Biochemist: The target is the ascorbate-specific PTS system EIIA component from Anaerolineae, and the binder is a 69-residue minibinder.

Target sequence: MQTLRDLLTEETILLQATAPDWRQAIRLGGNLLVGVGAVTPGYVDAMIRFTEEFGPYIVIAPGLALPHARPEEGVLKLGFSLVTLKTPVEFGIEYNDPVDVLFSMGAPDKEAHVEALRQVATLCANADHFRAIREAEQVGEILSLLDHFETA

Starting binder: MEVEKMTKEERLEALKEALEELKEYRKKTGKLLPGAVVKVPLIVDYGPNKDDKEFKKAIKELVKKVYNQ

What is the site like?

Structural biologist: Target Phe54, Tyr57, Ile60, Leu117 and Ala121 form a largely nonpolar surface, bordered by polar His68, Arg70 and His113 and a loop carrying Tyr95. The binder covers it mainly with helices 2 and 3. Every structure and outcome here is computed, not measured.

Biochemist: What does Tyr46Phe do in binder helix 2?

Structural biologist: Predicted affinity decreases sharply. The tyrosine lies against target Pro71, Lys110 and His113 and hydrogen-bonds to that histidine. The variant has no reliable bound model, which suggests that the missing hydroxyl matters.

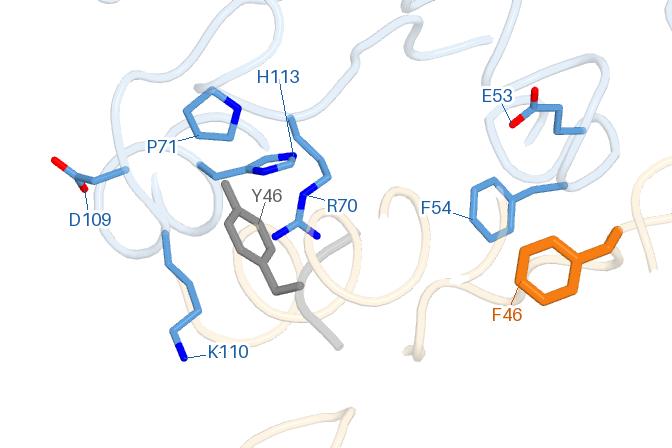
Binder Tyr46Phe is overlaid on the earlier pose, with the old side chain gray, the new orange, and target residues including Pro71, Lys110 and His113 blue. Throughout, dashed lines are the polar contacts of just the one model drawn; a bond that most other predictions lack is treated as absent in the text.

Biochemist: And Ile59Val, in helix 3?

Structural biologist: This is a better predicted binder and becomes the incumbent, the design that subsequent variants build on and are compared with. Both side chains touch target Phe54, but now binder Phe55 does too. The smaller valine may let the rings settle together.

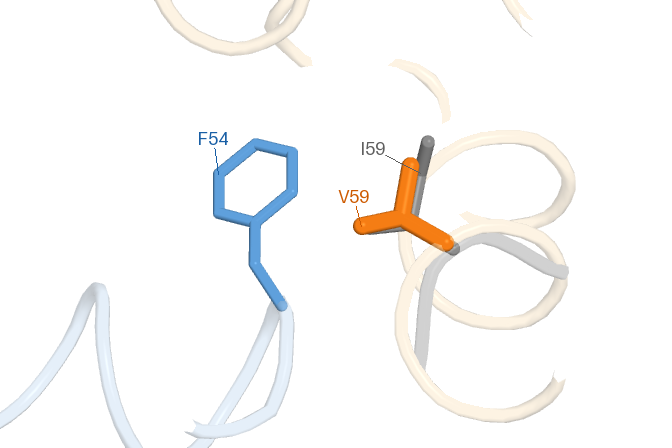
Binder Ile59Val is shown beside target Phe54.

Biochemist: What about Lys60Leu with Val63Gly, in the same helix?

Structural biologist: The modelled interface deteriorates greatly. Binder Lys60 hydrogen-bonds to the backbone of target Glu52 and rests on Phe54 and Gly55, whereas leucine only grazes Glu53 and Pro56. Glycine gives up valine's packing against target Tyr57 and Ile93. New contacts with Tyr57 apparently cannot compensate, and either substitution could be responsible.

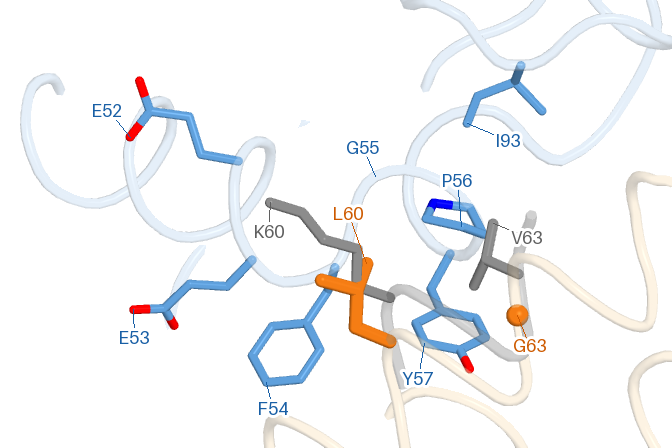
Binder Lys60Leu and Val63Gly appear with target Glu52, Phe54, Tyr57 and Ile93.

Biochemist: Lys56Val with Asn68Gln, also in helix 3?

Structural biologist: That variant is far inferior by the score. In the incumbent, binder Lys56 forms a salt bridge with target Glu53, and binder Asn68 hydrogen-bonds to the target backbone at Gly92 and Glu94. Valine has no charge and glutamine may overreach, but the variant's placement is too uncertain to tell.

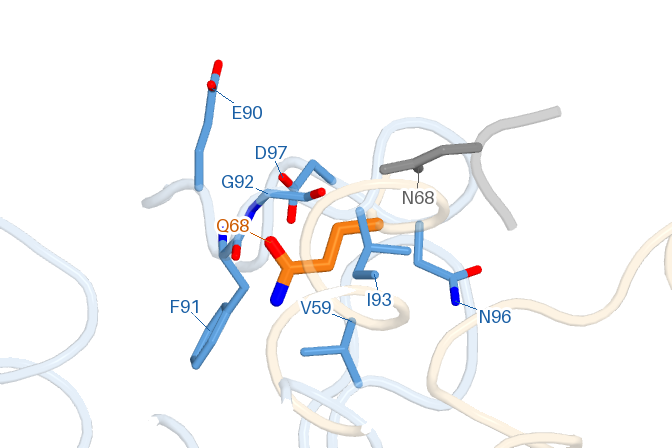
Binder Asn68Gln is overlaid on the earlier pose near target Gly92, Ile93 and Asn96.

Biochemist: How does Tyr67Val fare, near that helix's end?

Structural biologist: It is expected to reduce affinity substantially. Tyrosine spans target Ile93 and Tyr95, while valine reaches only Ile93, so this loop seems to need a large side chain.

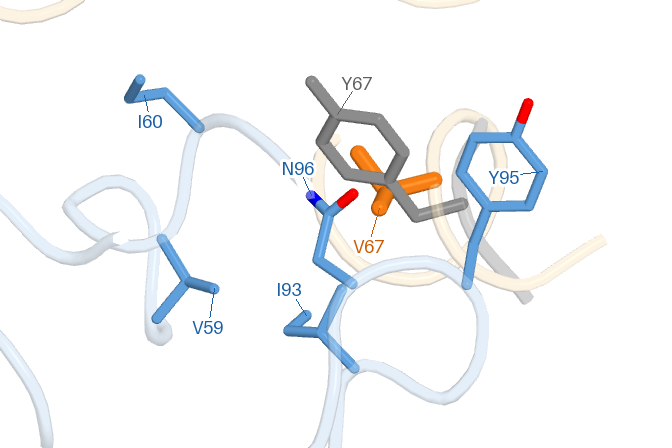
Binder Tyr67Val is shown with target Ile93, Tyr95 and Asn96.

Biochemist: And Asp45Ser, in helix 2?

Structural biologist: Predicted affinity is about the same, so the aspartate stays. Serine loses hydrogen bonds to target Tyr57 and His68, keeps a backbone bond to Arg70 and touches Phe50. Binder Val44 also loses its backbone bond to target Arg70. Perhaps aspartate's bonds only just repay the cost of burying its charge.

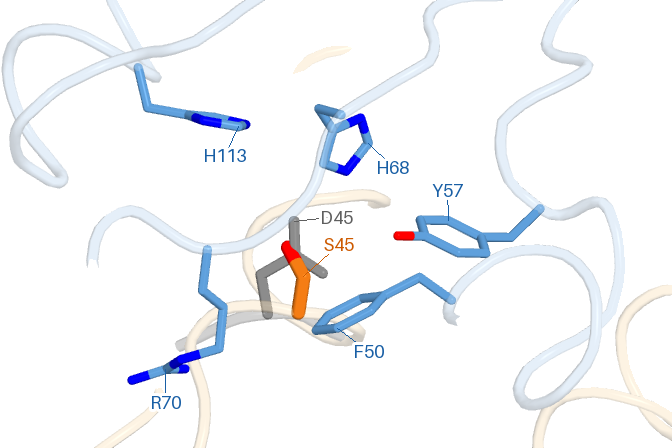
Binder Asp45Ser appears among target Phe50, Tyr57, His68 and Arg70.

Biochemist: What of Leu32Phe, in the loop before helix 2, with Leu42Ile in the helix itself?

Structural biologist: The pair gives a poorer predicted binder. Phenylalanine keeps target Cys124 and Ala125 but trades Ile60 and Ala121 for Ala61. Isoleucine retains leucine's contacts with target Lys110 and Val114. That hints at a poorly fitting ring, although neither substitution is isolated.

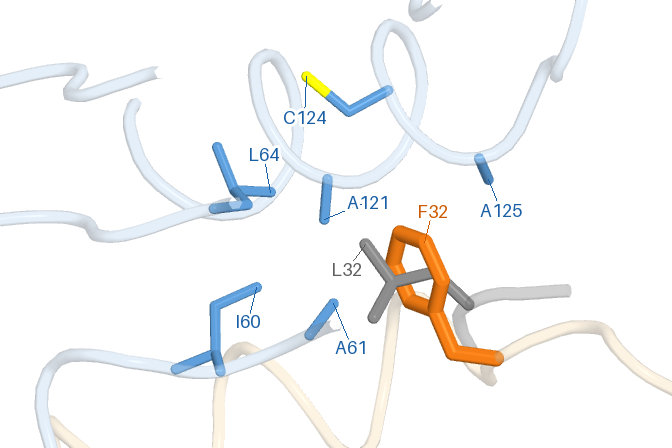
Binder Leu32Phe is shown with target Ile60, Ala61, Ala121 and Ala125.

Biochemist: And Leu32Trp with Val44Tyr, in helix 2?

Structural biologist: Predicted affinity falls steeply, and no dependable complex emerges. Binder Leu32 normally sits among target Ile60, Ala121, Cys124 and Ala125, and binder Val44 against target Phe54 and Tyr57. A large ring could crowd either spot.

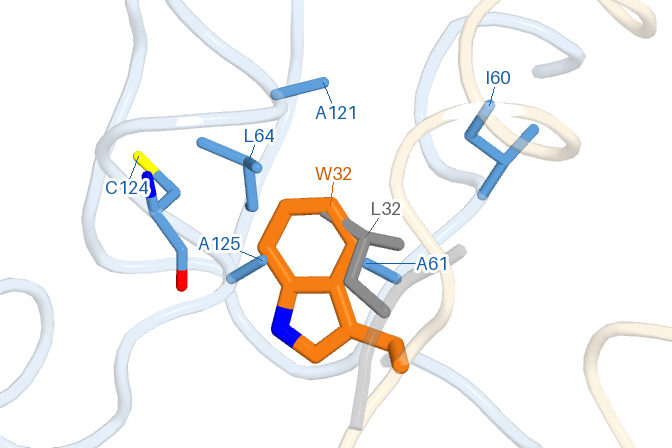
Binder Leu32Trp appears near target Ile60, Ala121, Cys124 and Ala125.

Biochemist: What happens with Phe55Lys, in helix 3?

Structural biologist: It is a much poorer predicted binder, with no trustworthy placement. Lysine removes a ring that meets target Phe54, and probably puts a charge where nonpolar packing is preferred.

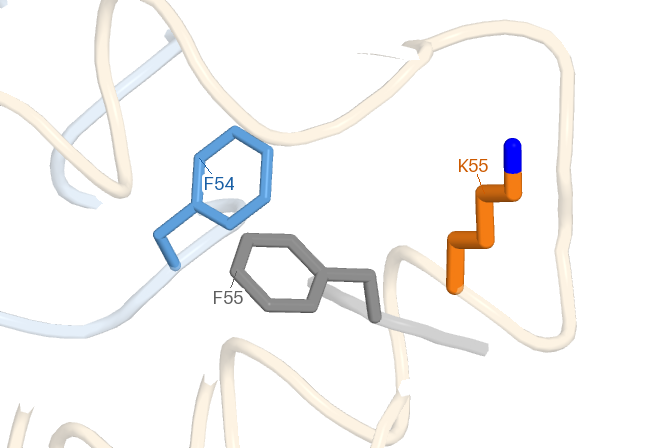
Binder Phe55Lys is shown beside target Phe54.

Biochemist: How about Pro41Glu in helix 2 with Lys60Met in helix 3?

Structural biologist: The modelled interface deteriorates. Proline touches target His68 and Leu117; glutamate hydrogen-bonds to the histidine but brings charge beside the leucine. Methionine lies along target Phe54, Gly55 and Pro56, without the hydrogen bonds to the Glu52 and Phe54 backbone. Either cost might outweigh the new bond.

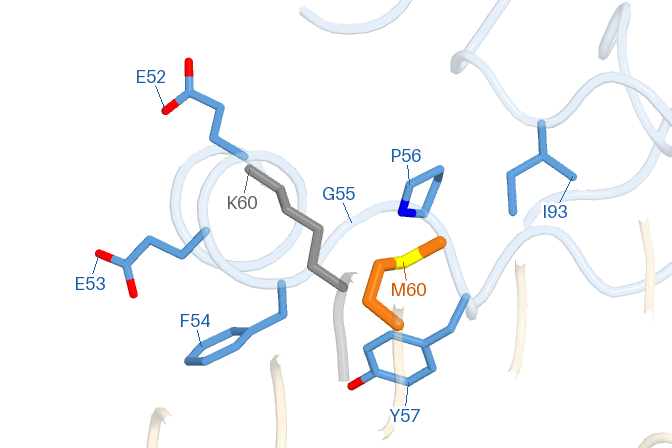
Binder Lys60Met appears with target Glu52, Phe54, Gly55 and Pro56.

Biochemist: And Leu19Ile in helix 1 with Pro34Val in helix 2?

Structural biologist: Predicted affinity increases, and both join the incumbent. Binder position 19 has no consistent target contact before or after. At position 34, proline touches target Ala121, Thr122 and Ala125, while valine touches Arg118 and Ala121. The helix may seat better, but these contacts do not clearly explain the gain.

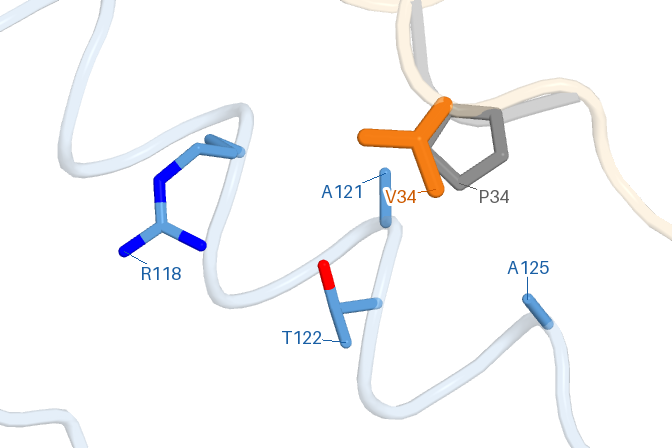
Binder Pro34Val is shown with target Arg118, Ala121, Thr122 and Ala125.

Biochemist: What does Val38Arg do, a turn along helix 2?

Structural biologist: It is expected to reduce affinity greatly. Valine nestles against target Val114, Leu117 and Arg118. The variant cannot be placed with confidence, plausibly because a long cation suits neither the nonpolar patch nor the neighboring arginine.

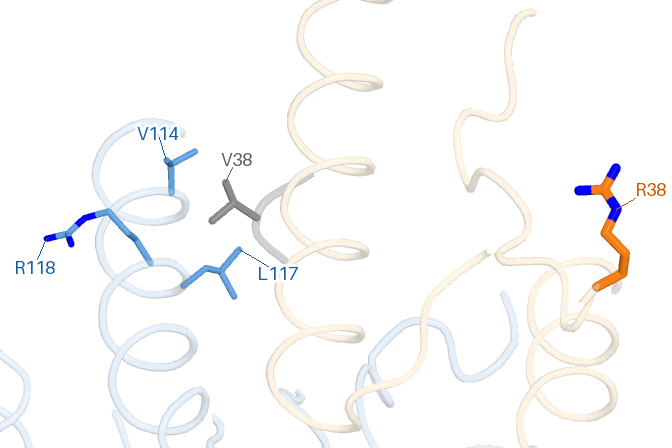
Binder Val38Arg is overlaid on the earlier pose beside target Val114, Leu117 and Arg118.

Biochemist: Leu22Glu in helix 1, together with Leu42Ile?

Structural biologist: This is far inferior by the score, with no convincing bound arrangement. In the incumbent, binder Leu22 only brushes target Ile60, and binder Leu42 meets target Lys110 and Val114. Glutamate might disturb the binder's own packing, but Leu42Ile appears in two unfavorable pairs and cannot be cleared.

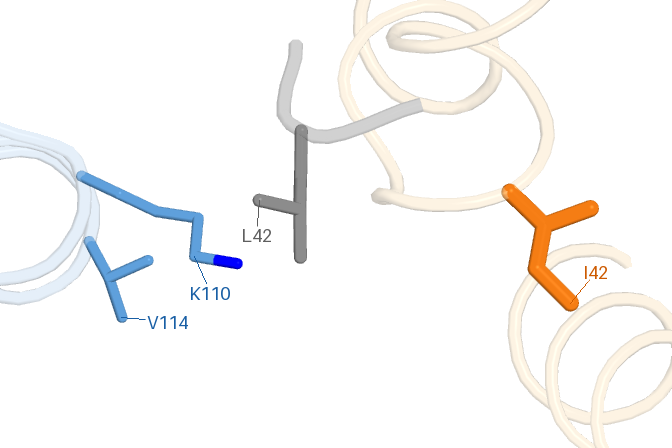
Binder Leu42Ile is overlaid on the earlier pose beside target Lys110 and Val114.

Biochemist: What about Pro41Leu with Lys50Pro, in the loop after helix 2?

Structural biologist: The modelled interface improves, making this the incumbent. Leucine keeps proline's contacts with target His68 and Leu117 and adds Tyr57, Ile60 and Leu66. Binder Pro50 rests on target Arg70, where the previous incumbent's lysine has no steady contact. Binder Asp45 gains a hydrogen bond to target His113, though some packing elsewhere on helix 2 is lost. Filling a nonpolar hollow is a plausible reason, but the credit belongs to the pair.

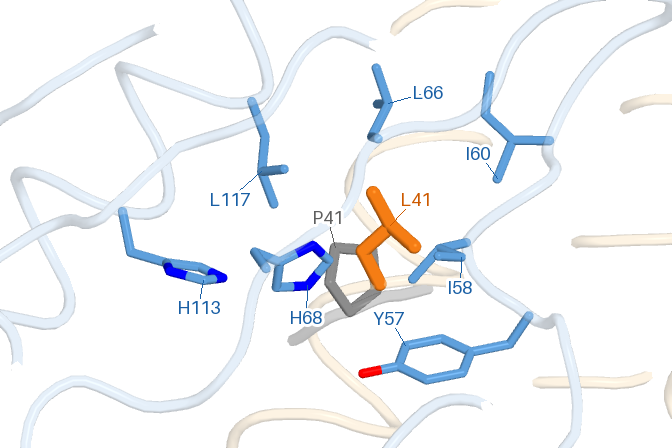
Binder Pro41Leu appears among target Tyr57, Ile60, Leu66, His68 and Leu117.

Biochemist: And Leu22Met with Leu32Ile?

Structural biologist: Predicted affinity decreases. Methionine, like leucine, scarcely reaches target Ile60. At binder position 32, isoleucine keeps target Ala125 but exchanges Ile60 for Ala61 and Cys124, and binder Leu41 loses target Leu66. The shift resembles that with phenylalanine, suggesting that leucine's shape matters here.

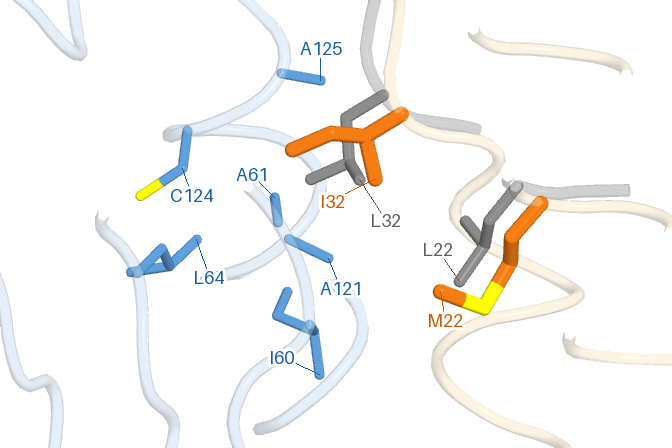
Binder Leu32Ile and Leu22Met are shown with target Ile60, Ala61, Cys124 and Ala125.

Biochemist: How do Lys23Arg and Arg26Tyr fare, in helix 1?

Structural biologist: They make a poorer predicted binder. Arginine keeps lysine's contact with target Tyr95, and tyrosine keeps target Pro62 while adding Ala61. However, binder Val38 loses target Leu117, and binder Leu41 loses target Ile60 and Leu66. Changes at the rim may unseat the center.

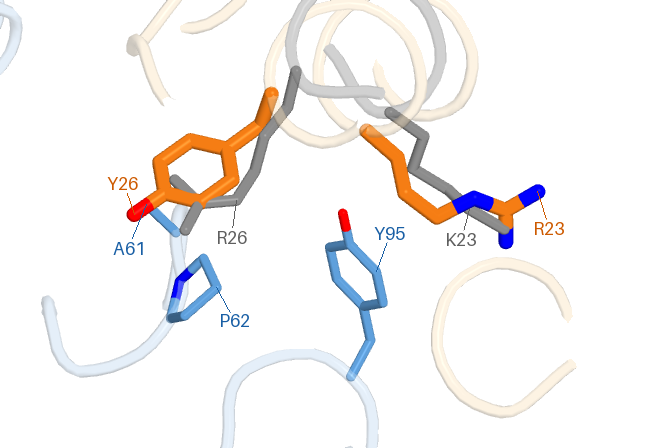
Binder Arg26Tyr and Lys23Arg appear with target Ala61, Pro62 and Tyr95.

Biochemist: Which design is best overall?

Structural biologist: The one carrying Leu19Ile, Pro34Val, Pro41Leu, Lys50Pro and Ile59Val. It is a far better predicted binder than the start, with a confidently modelled interface.

Final binder: MEVEKMTKEERLEALKEAIEELKEYRKKTGKLLVGAVVKVLLIVDYGPNPDDKEFKKAVKELVKKVYNQ

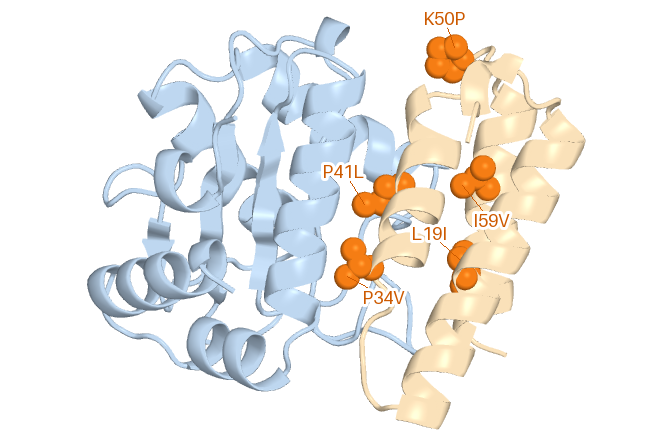
The whole final complex shows the target pale blue, the binder pale orange, and side chains that differ from the start as orange spheres.

Biochemist: So what does this target want from a binder?

Structural biologist: The predictions favor an aliphatic center over the target's Tyr57, Ile60, Leu117 and Ala121 surface: leucine at binder positions 32 and 41, and valine at 34, 38 and 44. Target Phe54 suits an aromatic at binder position 55 and a compact valine at 59.

Around that center, they favor binder Tyr46 beside target His113 and binder Tyr67 across target Ile93 and Tyr95. They also support binder Lys56, Lys60 and Asn68 for polar contacts and Pro50 in the loop, although that evidence, like that for positions 32, 34, 41 and 44, comes from paired substitutions. Binder position 45 accepts aspartate or serine.

The models argue against positive charge at binder positions 38 and 55, removing the hydroxyl at 46 and shrinking 67. More tentatively, they disfavor large rings at 32 and 44 and nonpolar replacements for the lysines at 56 and 60.